Editing a minibinder against a DUF551 domain-containing protein

The target was a DUF551 domain-containing protein from Gammaproteobacteria, and the binder was an 82-residue helical miniprotein.

Target sequence: MTTPETIQDIEIYAKNLKLADIRSWLESCFTSVETAQSGKVVHDLILDGNIPLMIVENAVGKAWTSIWFKSPHTPWSDDRECARSLQSFAGCRVRANAAPWSDGEDMDEWWQVTESGEESTVSWPNAG

Starting design: DEEEEFDEEFIEAYKIRFVERAEFLVEVLKKRGNPGYDGLIAELKIYGNEMKESDDPEFIYMVYRKFHAAIREIKSMGSANR

The starting design laid helix 1 across the target's strands, over Glu11, Tyr13, Met54 and Trp68. Helix 3 met the target's loop around Met107 and its tail, Pro125 to Gly128. All structures and effects here come from a model and, though plausible, have not been checked by experiment. Each variant was built on and compared with the template, the best design up to that point.

Variant 1. E4Q removed the charge from a binder loop residue that only grazed target Gly61, Trp124 and Asn126. Predicted binding was unchanged, and the template stayed. The glutamine merely brushed target Val60 and Gly61, so this position was probably too peripheral for its charge to matter.

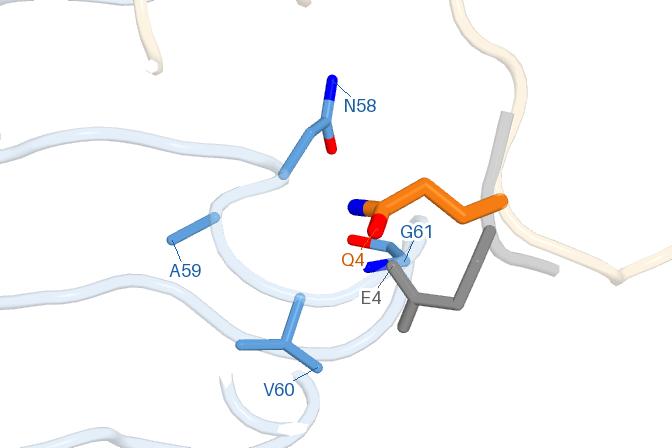
E4Q near target Val60 and Gly61, with the old binder laid onto the new pose, the old side chain gray, the new one orange and target residues blue. In every panel, a dashed line is a polar contact in that particular model; the text goes by what most predictions agree on, which may be fewer bonds.

Variant 2. E2D/Y14A/R21Y altered the binder's first loop and helix 1. Glu2 had bonded to target Trp64 and Arg95, Tyr14 to the target's Asn126 backbone, and Arg21 had paired with target Glu11 while resting on Trp68. The predicted effect was neutral, so nothing was kept. Asp2 and Ala14 lost touch with the target, but Tyr21 lay against its Asp9, Glu11 and Trp68 and hydrogen-bonded to Asp9, perhaps offsetting the losses.

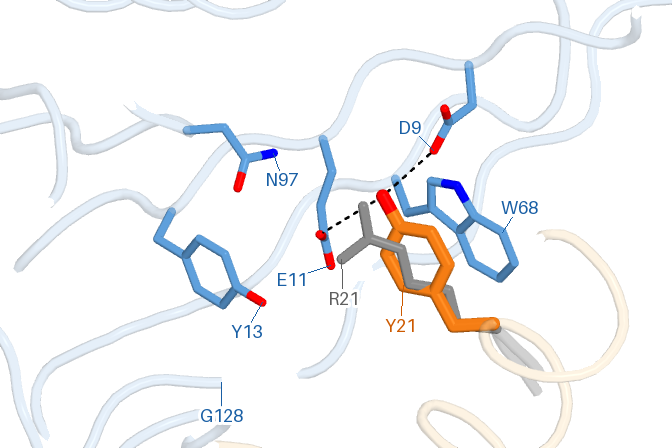
R21Y among target Asp9, Glu11 and Trp68.

Variant 3. R32K replaced a helix 1 arginine that leaned on target Gln8. Predicted binding stayed level, and the edit was dropped. The lysine only skimmed target Thr6, suggesting that the original contact had contributed little.

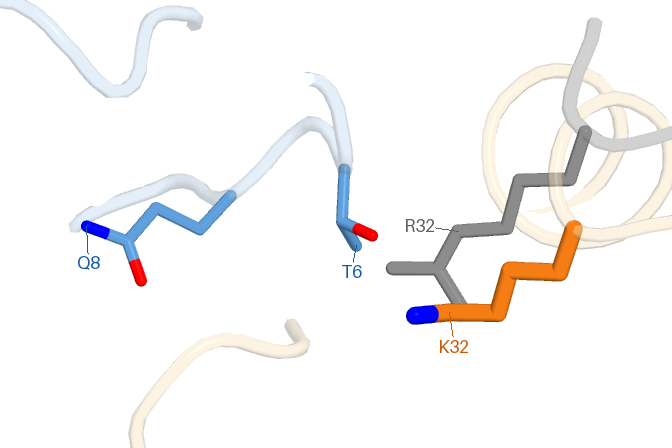
R32K beside target Thr6 and Gln8.

Variant 4. R17L, in helix 1, removed hydrogen bonds to target Tyr13 and the Ala59 backbone. It was predicted neither to strengthen nor to weaken binding, and was not adopted. The pose shifted, leucine settled on target Val56 and Ser66, and binder Arg21 took up a bond to Tyr13. Nonpolar packing and a neighbor's help may have compensated.

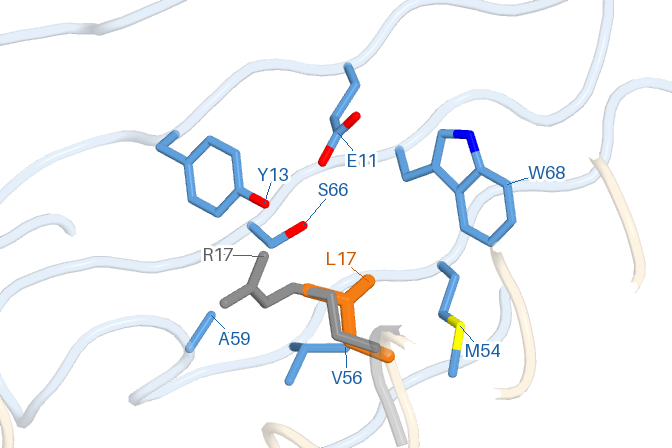
R17L with target Tyr13, Val56, Ala59 and Ser66.

Variant 5. S76R lengthened a helix 3 residue that had no lasting contact with the target. Predicted binding was unchanged, leaving the template in place. The arginine found no steady partner either, which probably explains the lack of effect.

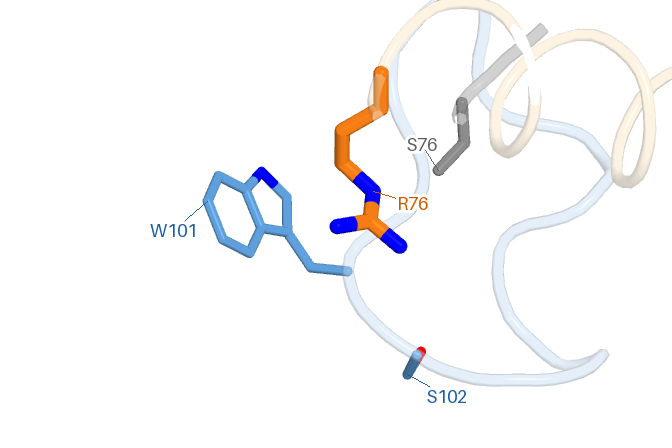
S76R near target Trp101 and Ser102.

Variant 6. R21K exchanged the helix 1 arginine that paired with target Glu11 and rested on Trp68. The predicted effect was strongly positive, and this became the template. Lysine preserved both interactions and added a hydrogen bond to the backbone of target Gly128, while binder Glu20 reached Trp68. Its compact charged tip may fit between strand and tail better than arginine's broad guanidinium group.

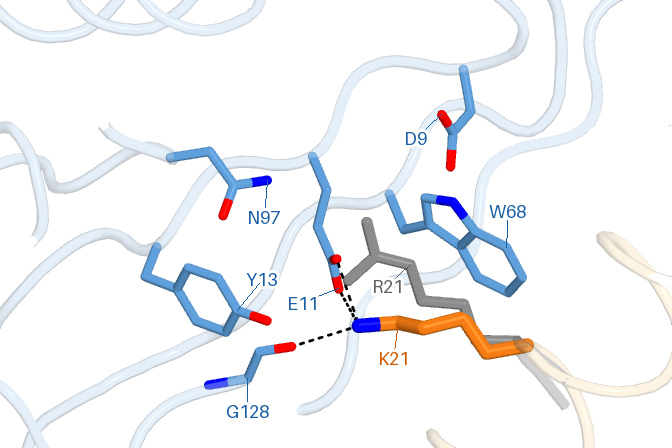
R21K among target Glu11, Trp68 and Gly128.

Variant 7. Y61D/H68K/R72W reworked helix 3. Tyr61 had grazed target Pro125 and Asn126, while His68 and Arg72 bonded to the target's Met107 backbone and lay against its Trp110 and Trp101, respectively. The edits were predicted to destabilize the complex severely and were discarded. Asp61 made no steady contact, Lys68 paired with target Asp108 but left Trp110, and Trp72 packed without arginine's backbone bonds. The pose moved, possibly because the hold on this loop had loosened, but no single edit could be blamed.

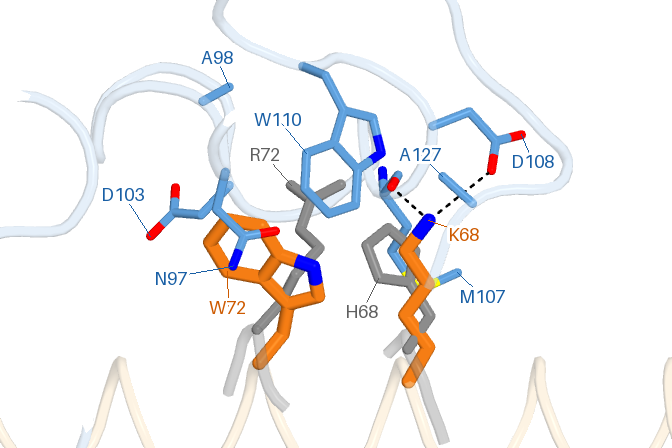
H68K and R72W around target Asn97, Met107, Asp108 and Trp110.

Variant 8. F24I/V28S/K75Q changed both contacting helices. Phe24 had covered target Gln8, Asp9, Trp68 and Lys70, Val28 had touched Gln8, and Lys75 had formed salt bridges with target Asp9 and Asp79. Predicted binding was greatly reduced, and the template stood. The model could not place this binder reliably, so there were no new contacts to interpret. Losing the broad ring at position 24 was one possible cause.

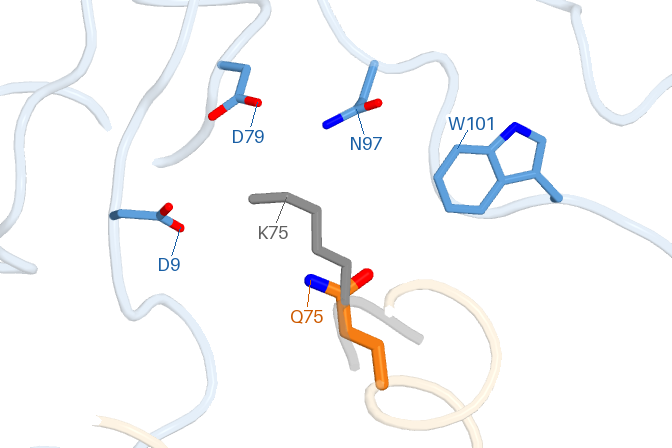
K75Q near target Asp9 and Asp79, with the variant laid onto the earlier design's pose.

Variant 9. F10Y/F18N made helix 1 more polar where Phe10 lay on target Gly61 and Lys62, and Phe18 on target Gly128. The pair was predicted to weaken binding and was set aside. Tyr10 lay on target Asn58 instead, Asn18 scarcely reached Gly128, and binder Tyr14 lost its bond to the target's tail. Glycines expose flat backbone, which the original rings may have covered better.

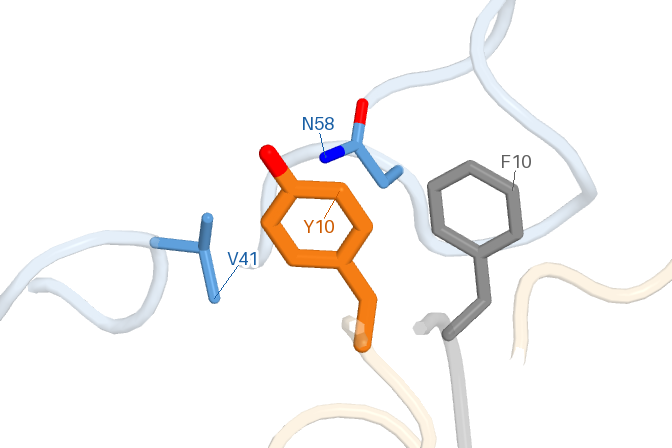
F10Y near target Val41 and Asn58, with the old binder laid onto the new pose.

Variant 10. R17L/K21I put aliphatic side chains into helix 1, where Arg17 bonded to target Tyr13 and Ala59, and Lys21 to target Glu11 and Gly128. The predicted effect was strongly negative, and both edits were rejected. No dependable binding arrangement emerged. R17L had been tolerated beside Arg21, so the likely problem was Ile21, or having no polar side chain at either position.

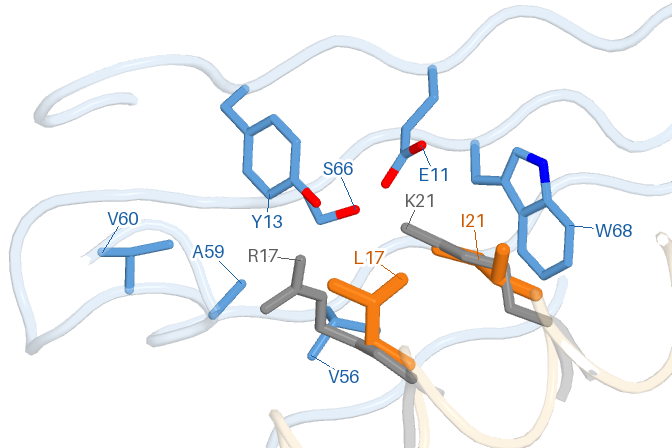
R17L and K21I with target Glu11, Tyr13, Val56 and Trp68.

Variant 11. R65V shortened a helix 3 residue that rested on target Met107, paired with Asp108 and bonded to the Pro125 backbone. This edit alone was predicted to weaken binding sharply and was not retained. Valine hardly reached Met107, the pose shifted, and helix 1 lost contacts too. Arginine's length and charge apparently tied the target's loop and tail to the binder.

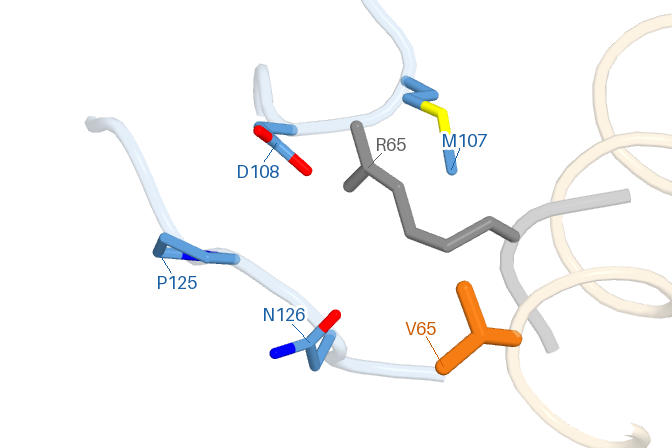
R65V with target Met107, Asp108 and Pro125.

Variant 12. S76R/G78Q enlarged helix 3 residues that just brushed target Trp101 and Thr6, respectively. Predicted binding was improved, and both edits entered the template. Arg76 lay against target Pro100, while Gln78 touched target Glu5 and hydrogen-bonded to Gln8. Glutamine also favors a helix more than glycine does. The earlier neutral result for S76R hinted that G78Q mattered more, but that test used a different template.

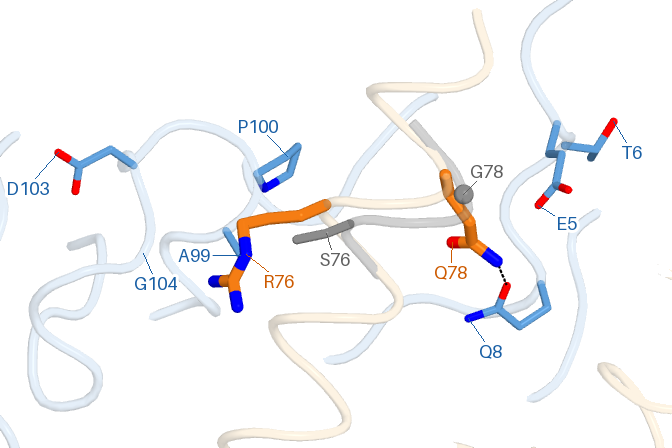
S76R and G78Q with target Glu5, Gln8 and Pro100.

Variant 13. F6M/Y61K/R82P changed binder loop residues Phe6 and Arg82, which had no steady partners, and Tyr61 in helix 3, which bonded to the target's Pro125 backbone and lay on Asn126. The variant was predicted to destabilize the complex and went no further. Met6 stayed out of contact, Pro82 grazed target Pro4, and Lys61 barely reached Asn126. Losing tyrosine's hold on the tail was the likeliest cause, though it was not tested alone.

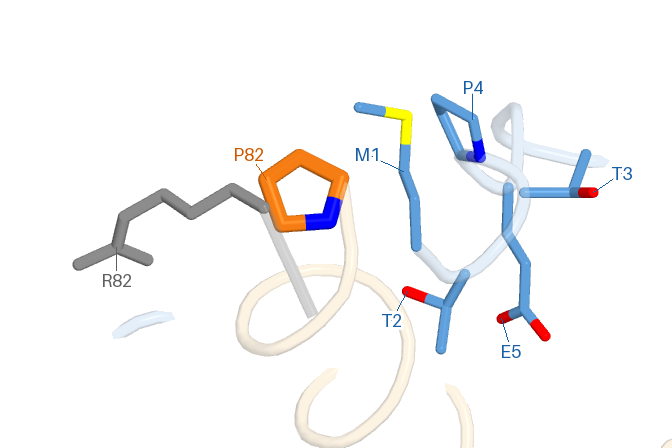
R82P beside target Thr3, Pro4 and Glu5.

Variant 14. F24W/L25F/K75Y introduced aromatic side chains. In helix 1, Phe24 had covered target Gln8, Asp9, Trp68 and Lys70, and Leu25 had touched Gln8. In helix 3, Lys75 had paired with target Asp79 and lain along Asn97 and Ala99. The predicted effect was positive, and the set was carried forward. All the new rings met target Asp9, with Tyr75 hydrogen-bonding to it and Trp24 still covering Trp68 and Lys70. Their combined packing probably outweighed the lost salt bridge.

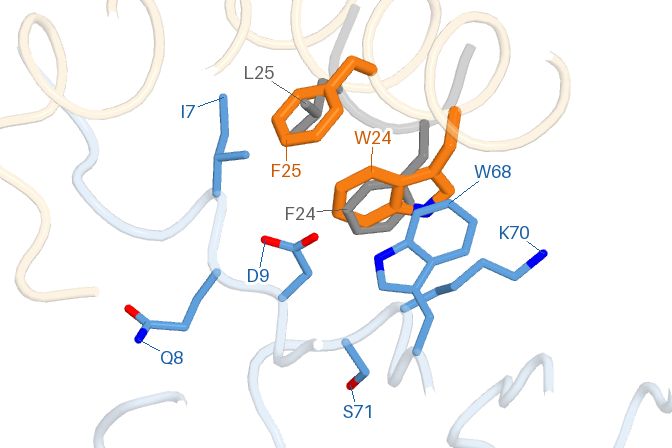
F24W and L25F around target Asp9, Trp68 and Lys70.

Variant 15. F10L/R82W replaced the helix 1 ring lying on target Asn58, Gly61 and Lys62, and the binder's last residue, which skimmed target Trp101. Predicted binding fell steeply, so the template was kept. Leu10 reached only target Val60, Trp82 found no partner, and binder residues 13, 14 and 16 lost packing. Leucine may have been too small to span this loop, although a cost from Trp82 could not be excluded.

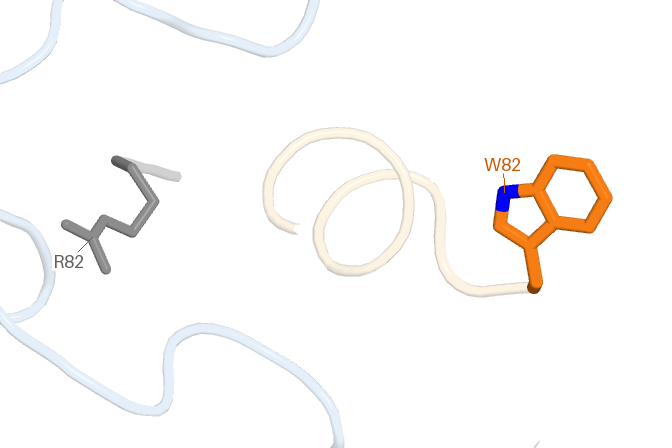
R82W, with the old binder laid onto the new pose and no target residue close enough to draw.

Variant 16. W24R/N81V replaced the helix 1 tryptophan covering target Asp9, Trp68 and Lys70, and a binder loop residue without steady contacts. The edits were predicted to destabilize the complex greatly and were abandoned. Arg24 formed a salt bridge with Asp9 but left Trp68 and Lys70, and the pose shifted. Since Val81 remained out of contact, lost aromatic packing was the more plausible explanation.

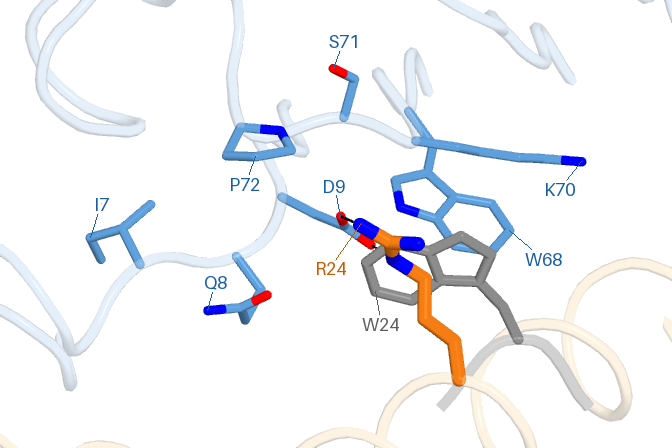
W24R with target Asp9, Trp68 and Lys70.

Variant 17. V28E/Y64R/S79R added charges. Binder Val28 and Ser79 had no steady partners, whereas Tyr64 in helix 3 lay along target Asn126 to Gly128 and bonded to the Ala127 backbone. Predicted binding was essentially unchanged, and none was kept. Glu28 touched target Ile7, Arg79 grazed target Trp101 and Ser102, and Arg64 paired with target Asp108 while staying on Asn126. These gains may have balanced the backbone bonds lost by binder residues 64, 65 and 68.

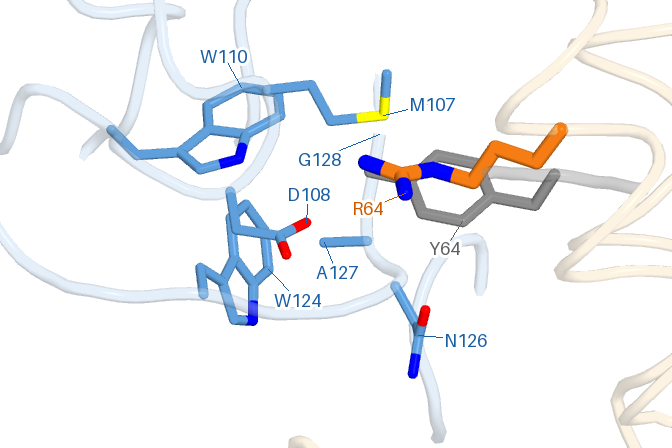
Y64R among target Asp108, Asn126 and Ala127.

The best design was variant 14, carrying R21K/F24W/L25F/K75Y/S76R/G78Q. Its predicted binding was greatly improved over the start, and its interface was modelled with confidence. The contacts first seen for Arg76 and Gln78, and the Lys21 bond to target Gly128, were no longer evident, so those explanations remained tentative.

Final design: DEEEEFDEEFIEAYKIRFVEKAEWFVEVLKKRGNPGYDGLIAELKIYGNEMKESDDPEFIYMVYRKFHAAIREIYRMQSANR

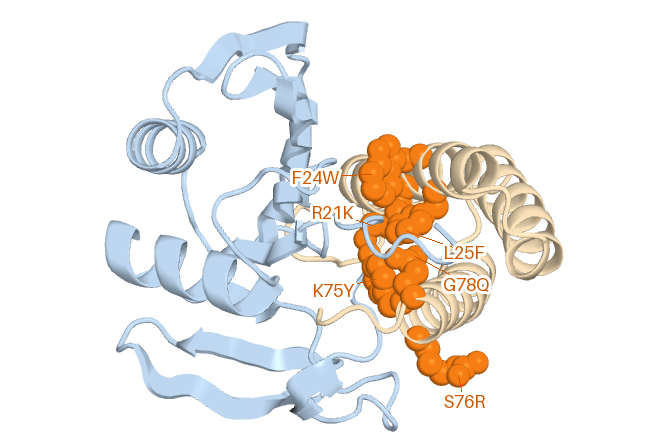
The final complex, with the target pale blue, the binder pale orange and side chains that differ from the start as orange spheres.

For this target, the predictions favored two anchored helices. The clearest preferences, each from a lone edit, were lysine over arginine at binder position 21, facing target Glu11 and Trp68, and arginine over valine at 65, reaching target Met107, Asp108 and Pro125.

Grouped edits suggested a large aromatic residue at binder position 24 over target Trp68 and Lys70, with Phe25 and Tyr75 joining it around target Asp9. They also favored binder Phe10 and Phe18 against the target's glycine-containing loop and tail, Tyr61 on that tail, His68 and Arg72 at target Met107, and Arg76 with Gln78 late in helix 3. Binder positions 4 and 32 tolerated conservative edits.

The predictions argued against shortening binder Arg65, making positions 17 and 21 both aliphatic, or replacing the rings at 10 and 24 with nonaromatic side chains. A new salt bridge did not rescue variants that gave up packing on the target's tryptophans.